Scientist: One tyrosine stands out on this target, a DUF493 family protein from Crocinitomicaceae: a broad aromatic ring on a strand, beside a loop rich in polar residues. What should a nanobody put against it and its surroundings? Here are the sequences, numbered straight along each chain.

Target: MDDRFEKLRELLENLNYPSVYMYKFIVKQDPNKVAEIKKCFNESAEITTKPSKNGNYISVSVKEMMLNSEAIIERYKAVGQIDNVITL
Starting nanobody: QVKLEESGGGLVQAGGSLRLSCAASGRSFSKYAMGWFRQTPGKERELVAAISSRIGIPHYADSVKGRFTISRDNAKSTVYLQMNSLKPEDTAVYYCAAFSDETGTQYWGPGTQVTVSS

Structure prediction before any mutation:
């Protein structure tokens, strides 16, 4: 059931492609989680982490040049298979 | 910047249902990803369910998939957790959390107790 992805696709079709897209995730501070996220993206993707002020969580930002909306949806699906990742 | 308050906790028999609500006050609710976490004494908080900020993509812990449903109502600045087929191991304090997409800052509610008796 990918009803949620149909709404996302509509929003993404309004972008011009190719385009740099920024993903943001929140994870517990665990270098393995950052590595798992990184594996879902091309080696050229720019990854930035930022610790939270008040906890064991970190923000992971990923910038990647995306060719179309379907590629973006596949990235969200791939990261969505990782335990304990909050998508922003 | 955002204040969270949970409600809907209580005592329920195994197999029963509860619906948790989390009211948010403050600016820009639609810009926050929202989550429900739970904690038992002596353990760290664990993620139960989360829902993304703009498009409402849900995510669930394996232990609750098919039983719990997260949803949000941006007009009411409220996030919900519908908990069905409850088990004694679901007993915990449930916390609502908001995650800012601009700063990564976490905001937490005070928690609500859910107790599932056998």
């Amino acid at each position: 059931m990918d009803d949620r992805f149909e709404k996302l696709r509509e929003l993404l079709e309004n972008l011009n492609y190719p385009s740099v897209y920024m993903y943001k995730f929140i994870v517990k501070q665990d270098p393995n989680k950052v590595a798992e996220i990184k594996k879902c993206f091309n080696e050229s993707a720019e990854i930035t982490t930022k610790p939270s002020k008040n906890g064991n969580y970190i923000s992971v930002s990923v910038k990647e040049m995306m060719l179309n909306s379907e590629a973006i949806i596949e990235r969200y699906k791939a990261v969505g298979q990782i335990d304990n990742v909050i998508t922003l | 910047q955002v204040k969270l308050e949970e409600s809907g906790g209580g005592l329920v028999q195994a197999g029963g249902s509860l619906r948790l609500s989390c009211a948010a006050s403050g600016r820009s609710f639609s810009k926050y990803a929202m989550g429900w976490f739970r904690q038992t004494p002596g353990k760290e908080r664990e993620l139960v369910a989360a829902i993304s900020s703009r498009i409402g993509i849900p995510h669930y812990a394996d232990s609750v998939k098919g039983r719990f449903t997260i949803s949000r109502d941006n007009a009411k600045s409220t996030v919900y957790l519908q908990m069905n087929s409850l088990k004694p191991e679901d007993t915990a304090v449930y916390y609502c959390a908001a995650f800012s997409d601009e700063t990564g800052t976490q905001y937490w509610g005070p928690g609500t107790q859910v107790t599932v008796s056998s």

Colleague: The tyrosine is target Y57, and the binder's Q106 and W108 pack on it. Nearby, the binder's F37, L47 and F99 cover target I86, E44 pairs with target K28, and the CDR2 residues I55 and I57 meet target L8 and F5. Keep in mind that structures and rankings here are all computed; nothing has been measured.

Scientist: Start in CDR3, with T105E+Q106E. What happens?

Colleague: The variant is predicted to rank higher, so both substitutions carry forward. T105 had no steady partner, whereas E105 forms a salt bridge with target K53. Q106 hydrogen-bonded to target S52; E106 bonds to target N56 instead and stays packed on Y57. A likely reason is the new negative charge facing a lysine, though the two changes aren't separated.

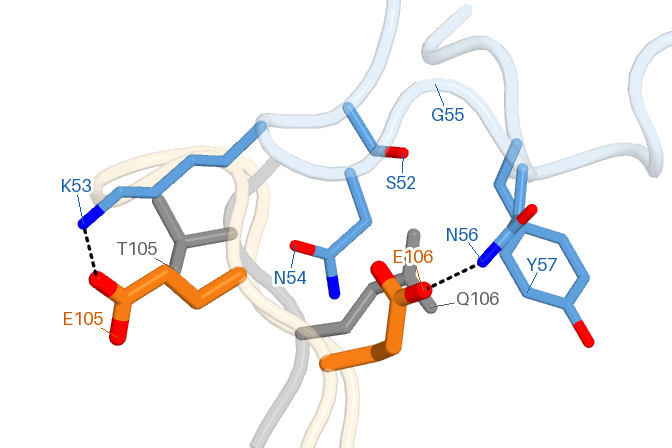
T105E+Q106E beside target S52, K53, N54, N56 and Y57, with old side chains gray, new ones orange and target residues blue. Throughout, dashed lines are the polar contacts of just the one model drawn; a bond that most other predictions lack is treated as absent in the text.

Scientist: Next door in CDR3, what does G104N do alone?

Colleague: It ranks about level, so the working design keeps G104. The glycine pairs backbone to backbone with target K53. N104 keeps that pairing, and its side chain adds a hydrogen bond to the backbone of target P51. The contacts don't show why this brings no predicted gain.

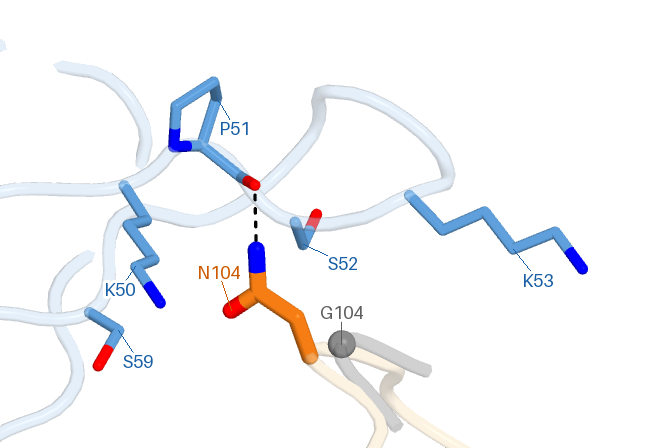
G104N beside target K50, P51, S52 and K53.

Scientist: And G104N together with two CDR2 substitutions, S53A+R54S+G104N?

Colleague: This one ranks higher, and all three are now in the working design. N104 again reaches the backbone of target P51. In CDR2, A53 grazes target L88 just as S53 did, while R54, which brushed target L11, Y21 and Y76, gives way to a small serine near target K7. Losing a positive charge close to that lysine may help, but the CDR2 pair was never split.

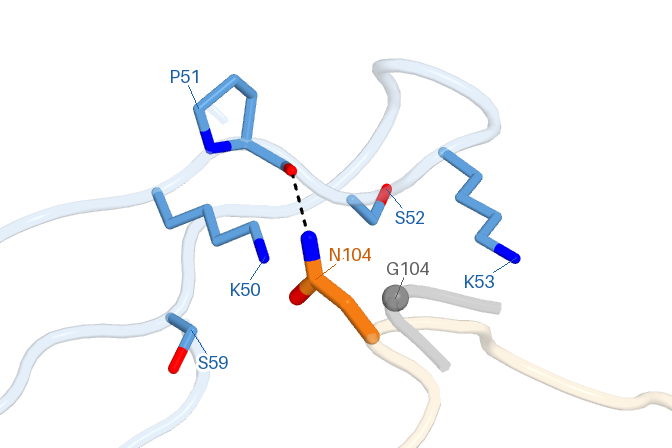
G104N, from the triple variant, beside target K50, P51, S52 and K53.

Scientist: D101 sits in the middle of CDR3. What if it gains one carbon, as D101E?

Colleague: The variant ranks lower and is dropped. D101 packs on target K24 and L88 and forms a salt bridge with K24. E101 still packs on both, but the salt bridge is gone. The longer side chain probably places its charge less well here.

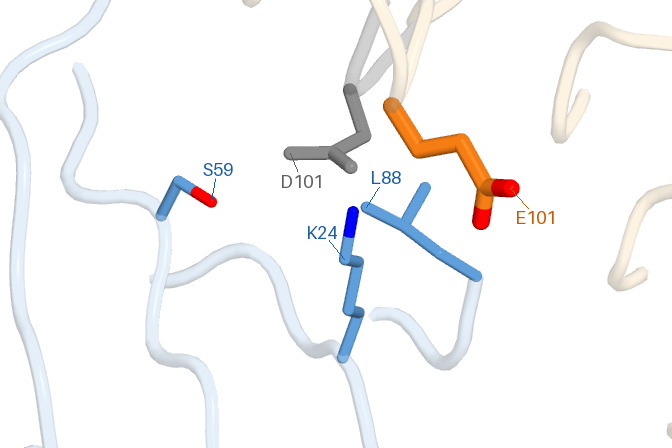
D101E beside target K24, S59 and L88.

Scientist: Now one substitution in each CDR: A33L+I55V+D101T?

Colleague: It ranks far lower, and the model finds no reliable way to dock it, so the new contacts can't be read. In the working design A33 packs on target L88, I55 on target L8, and D101 pairs with K24. Threonine has no charge to offer that lysine, which may contribute, but the blame can't be divided among the three.

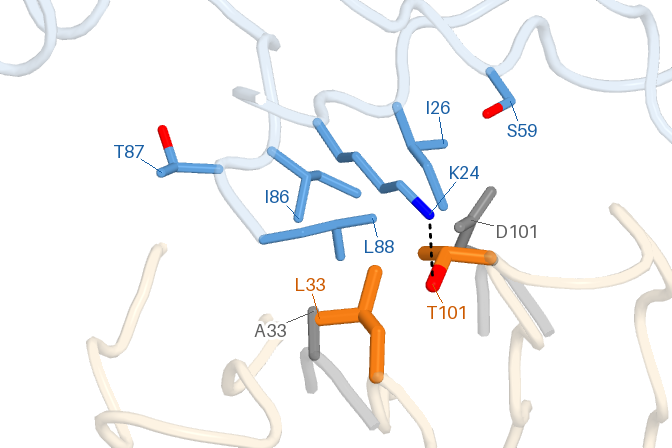
A33L and D101T beside target K24, I86, T87 and L88.

Scientist: Back to CDR2, with a small step: S52T?

Colleague: That ranks higher, and T52 stays. Serine and threonine both pack on target T87, so the direct contact hardly changes. Threonine's extra methyl may fill the spot a little better. Around it, L47 gains a backbone hydrogen bond to target N84, while H59 loses one to the backbone of target G80.

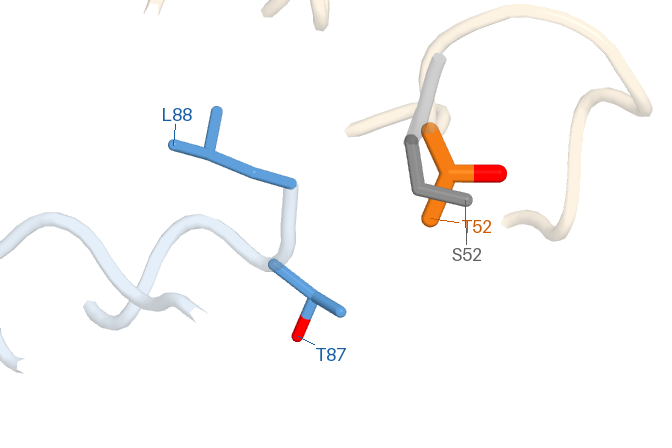
S52T beside target T87 and L88.

Scientist: What about more polar side chains at three places, T52N+I55K+F99Q?

Colleague: Far lower, with no dependable pose; the working design is unchanged. F99 normally packs on target I26, Y57 and I86, and I55 on target L8. Putting polar or charged groups against such greasy neighbours is a plausible cause, though the three substitutions can't be told apart.

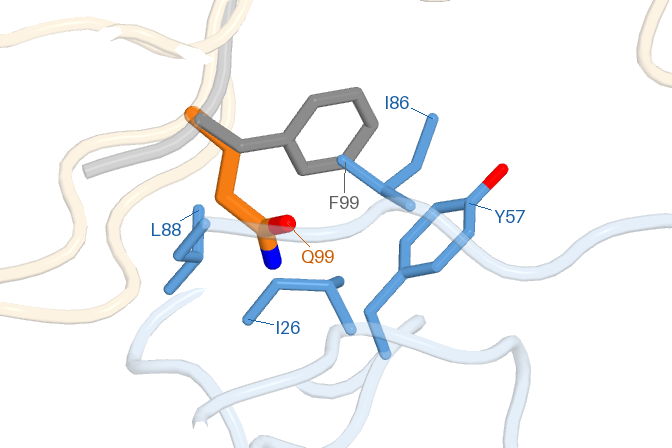
F99Q laid onto the earlier design's pose, beside target I26, Y57, I86 and L88.

Scientist: And new charges in CDR1 and CDR3, A33D+D101R?

Colleague: This variant also ranks far lower and isn't confidently placed, so it goes no further. A33 had packed on target L88, and D101 had its salt bridge with target K24. An arginine at 101 would set positive against positive, a likely problem, but A33D could matter as well.

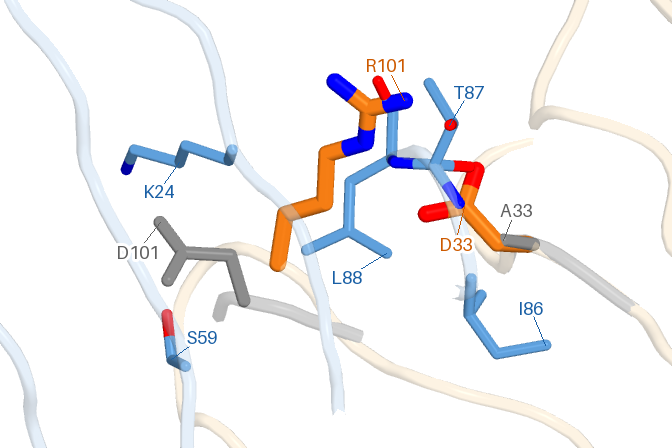
A33D and D101R laid onto the earlier design's pose, beside target K24, T87 and L88.

Scientist: H59 is at the far end of CDR2. How does H59Y do?

Colleague: It ranks higher, and Y59 joins the working design. The histidine only skims target R4, Y76, G80 and T87; the tyrosine packs firmly on G80 and T87. Its larger ring probably covers more of that surface. I55 also picks up target L11.

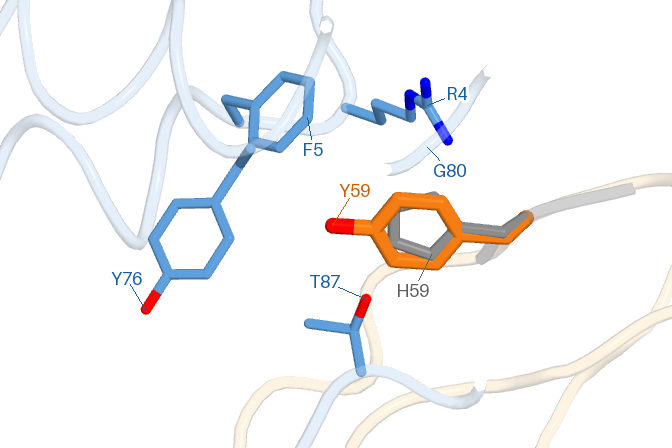
H59Y beside target R4, Y76, G80 and T87.

Scientist: Two other CDR2 positions, then: I55T+P58F?

Colleague: The prediction drops far below the working design, which stands. I55 packs on target K7, L8 and L11, while T55 keeps only L8, adding a backbone pairing there. P58 packs on target R4 and bonds to it through its backbone; F58 packs but loses that bond. Threonine's smaller, more polar side chain may suit the leucines poorly, though either substitution could be responsible.

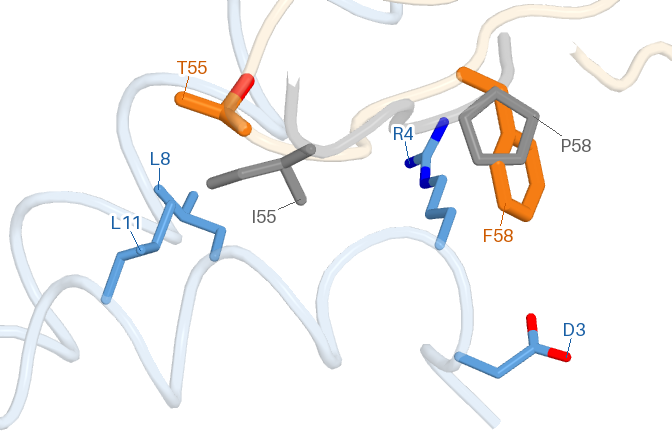
I55T+P58F, with the old binder laid onto the new pose, beside target R4, L8 and L11.

Scientist: What about T52G+P58I+E106D, across CDR2 and CDR3?

Colleague: It ranks lower and isn't kept. T52's packing on target T87 fades, I58 has no steady partner where P58 held target R4, and D106 loses both the hydrogen bond to target S52 and the packing on Y57. Aspartate is shorter than glutamate, which may leave it out of reach, but the whole binder also shifts, so no single cause stands out.

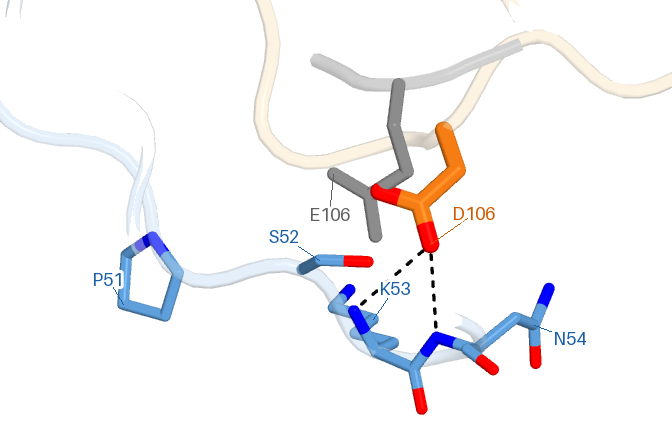
E106D, with the old binder laid onto the new pose, beside target P51, S52, K53 and N54.

Scientist: How much rests on the new tyrosine? Try Y59A.

Colleague: A great deal, by the prediction: the variant ranks far lower, and Y59 remains. The tyrosine packs on target G80 and T87; the alanine just grazes target R4. With only one substitution, the loss traces to this position, most likely to the missing ring.

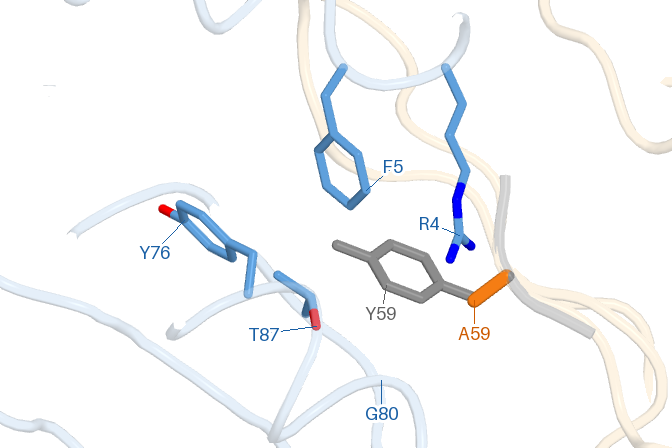
Y59A beside target R4, Y76, G80 and T87.

Scientist: Does D101E behave differently in the current working design?

Colleague: Yes, it now ranks about level, so D101 stays. This time E101 keeps both the packing and the salt bridge with target K24, which may be why the earlier penalty disappears. E105, however, loses its salt bridge with target K53.

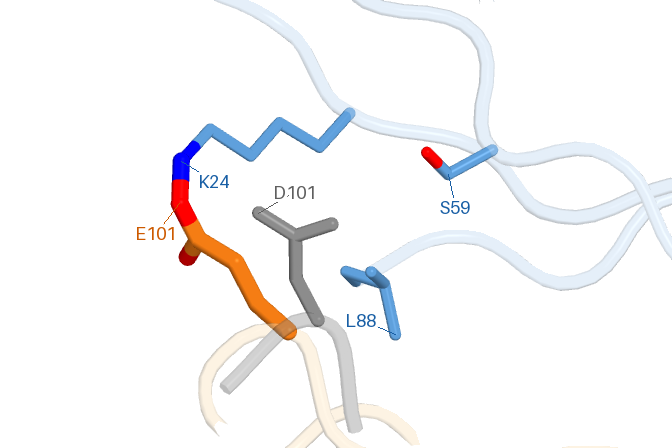
D101E in the later working design, beside target K24, S59 and L88.

Scientist: Three CDR3 residues at once: F99I+D101S+E106T?

Colleague: Far lower, without a trustworthy pose, and nothing is carried over. At stake are F99's packing on target I26, Y57 and I86, D101's salt bridge with K24, and E106's hydrogen bond to S52. Two negative charges and an aromatic ring vanish together, so the drop is unsurprising but can't be assigned.

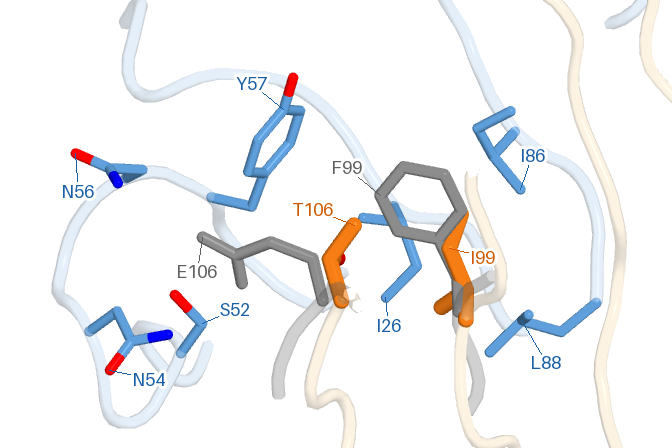
F99I and E106T laid onto the earlier design's pose, beside target I26, S52, Y57 and I86.

Scientist: And T52L+E105Q?

Colleague: Again far lower, again with no credible placement; the working design holds. T52 packs on target T87, and E105 pairs with target K53. Glutamine is neutral and can't form that salt bridge, while leucine is bulkier than threonine. Either could hurt.

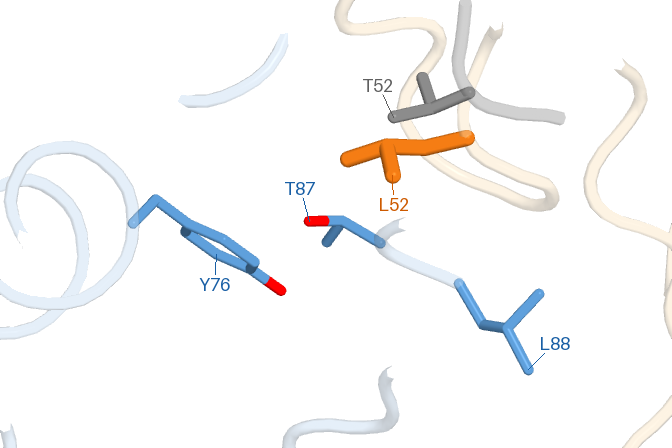
T52L beside target Y76, T87 and L88.

Scientist: Larger or greasier side chains next, P58W+E106M?

Colleague: It ranks far lower and is set aside. W58 keeps the backbone bond to target R4 and also packs on target D3. M106 still packs on target Y57 but loses the hydrogen bond to target S52, as expected for a nonpolar side chain. That may be part of the cost, though the tryptophan isn't cleared.

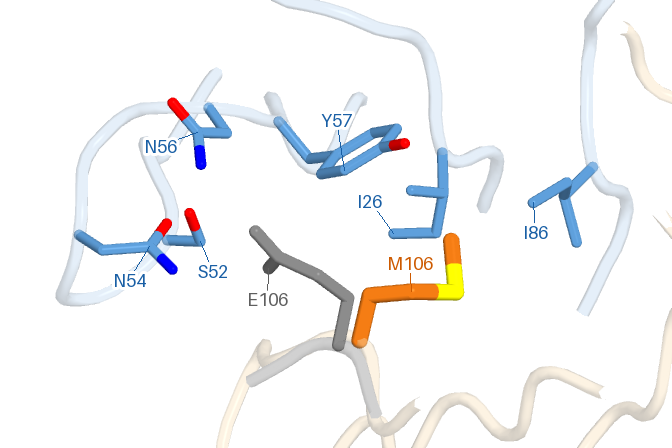
E106M beside target S52, N54, N56 and Y57.

Scientist: Then three in CDR2: I55L+P58D+Y59V?

Colleague: That ranks lower, so none of them stays. L55 holds target L8 but gives up K7 and L11. D58 keeps its backbone bond to target R4 but not the packing, and V59 only skims the surface Y59 had packed on. Valine has no aromatic ring, a likely part of the loss, alongside the other two.

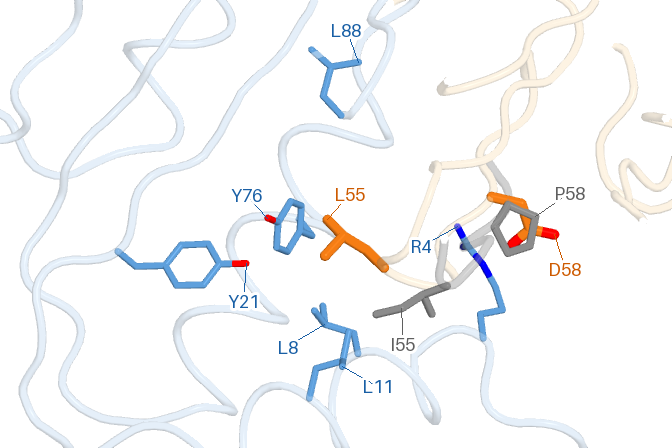
I55L and P58D, with the old binder laid onto the new pose, beside target R4, L8, L11 and Y76.

Scientist: Last, P58A+Y59D?

Colleague: It ranks lower too, and the working design stands. A58 keeps the backbone bond to target R4 without the packing. D59 gains a salt bridge with R4 but gives up the tyrosine's packing on target G80 and T87. The new charge pair apparently doesn't repay the lost ring, although P58A may share the blame.

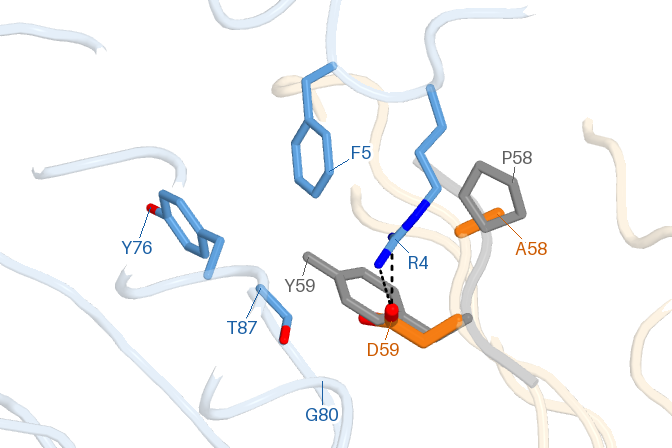
P58A+Y59D beside target R4, Y76, G80 and T87.

Scientist: So which design comes out on top, and what has changed?

Colleague: The working design that gained H59Y. It carries S52T+S53A+R54S+H59Y+G104N+T105E+Q106E and is predicted to rank far higher than the starting nanobody.

Best design: QVKLEESGGGLVQAGGSLRLSCAASGRSFSKYAMGWFRQTPGKERELVAAITASIGIPYYADSVKGRFTISRDNAKSTVYLQMNSLKPEDTAVYYCAAFSDETNEEYWGPGTQVTVSS

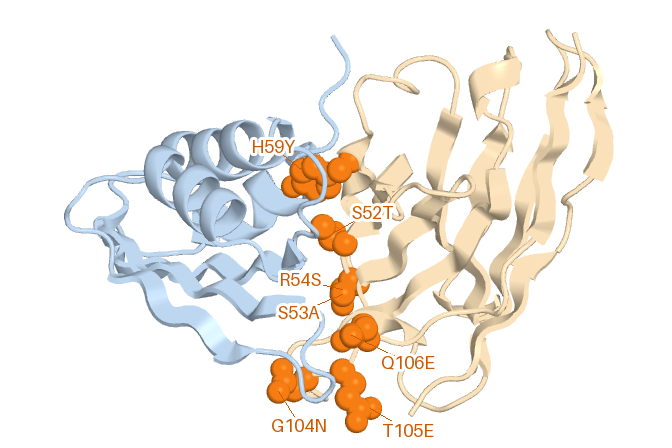
The whole complex, target pale blue and binder pale orange, with the side chains that differ from the start as orange spheres.

Scientist: What does this target want from a binder, then?

Colleague: The predictions favor negative charge in CDR3 facing the target's lysines: D101 for K24 and E105 for K53. Glutamate at 101 is at best equal, and the neutral or positive replacements there appear only in failed combinations. At 106, glutamate suits target S52 and Y57; the shorter or uncharged alternatives all came with other changes. N104 is acceptable, but shows no gain alone.

Around target I26, Y57 and I86, keep the aromatic F99. F37, L47 and W108 also support this region, and E44 pairs with K28, but none of those four was varied.

In CDR2, position 59 gives the clearest lesson: a tyrosine against G80 and T87, better than histidine and far better than alanine. Threonine beats serine at 52. I55 against L8 and L11, and P58 against R4, look worth keeping, as does a small A33, though their replacements were tested only in groups. Avoid polar groups against the greasy patch, positive charge near K24, and anything that strips the ring from 59.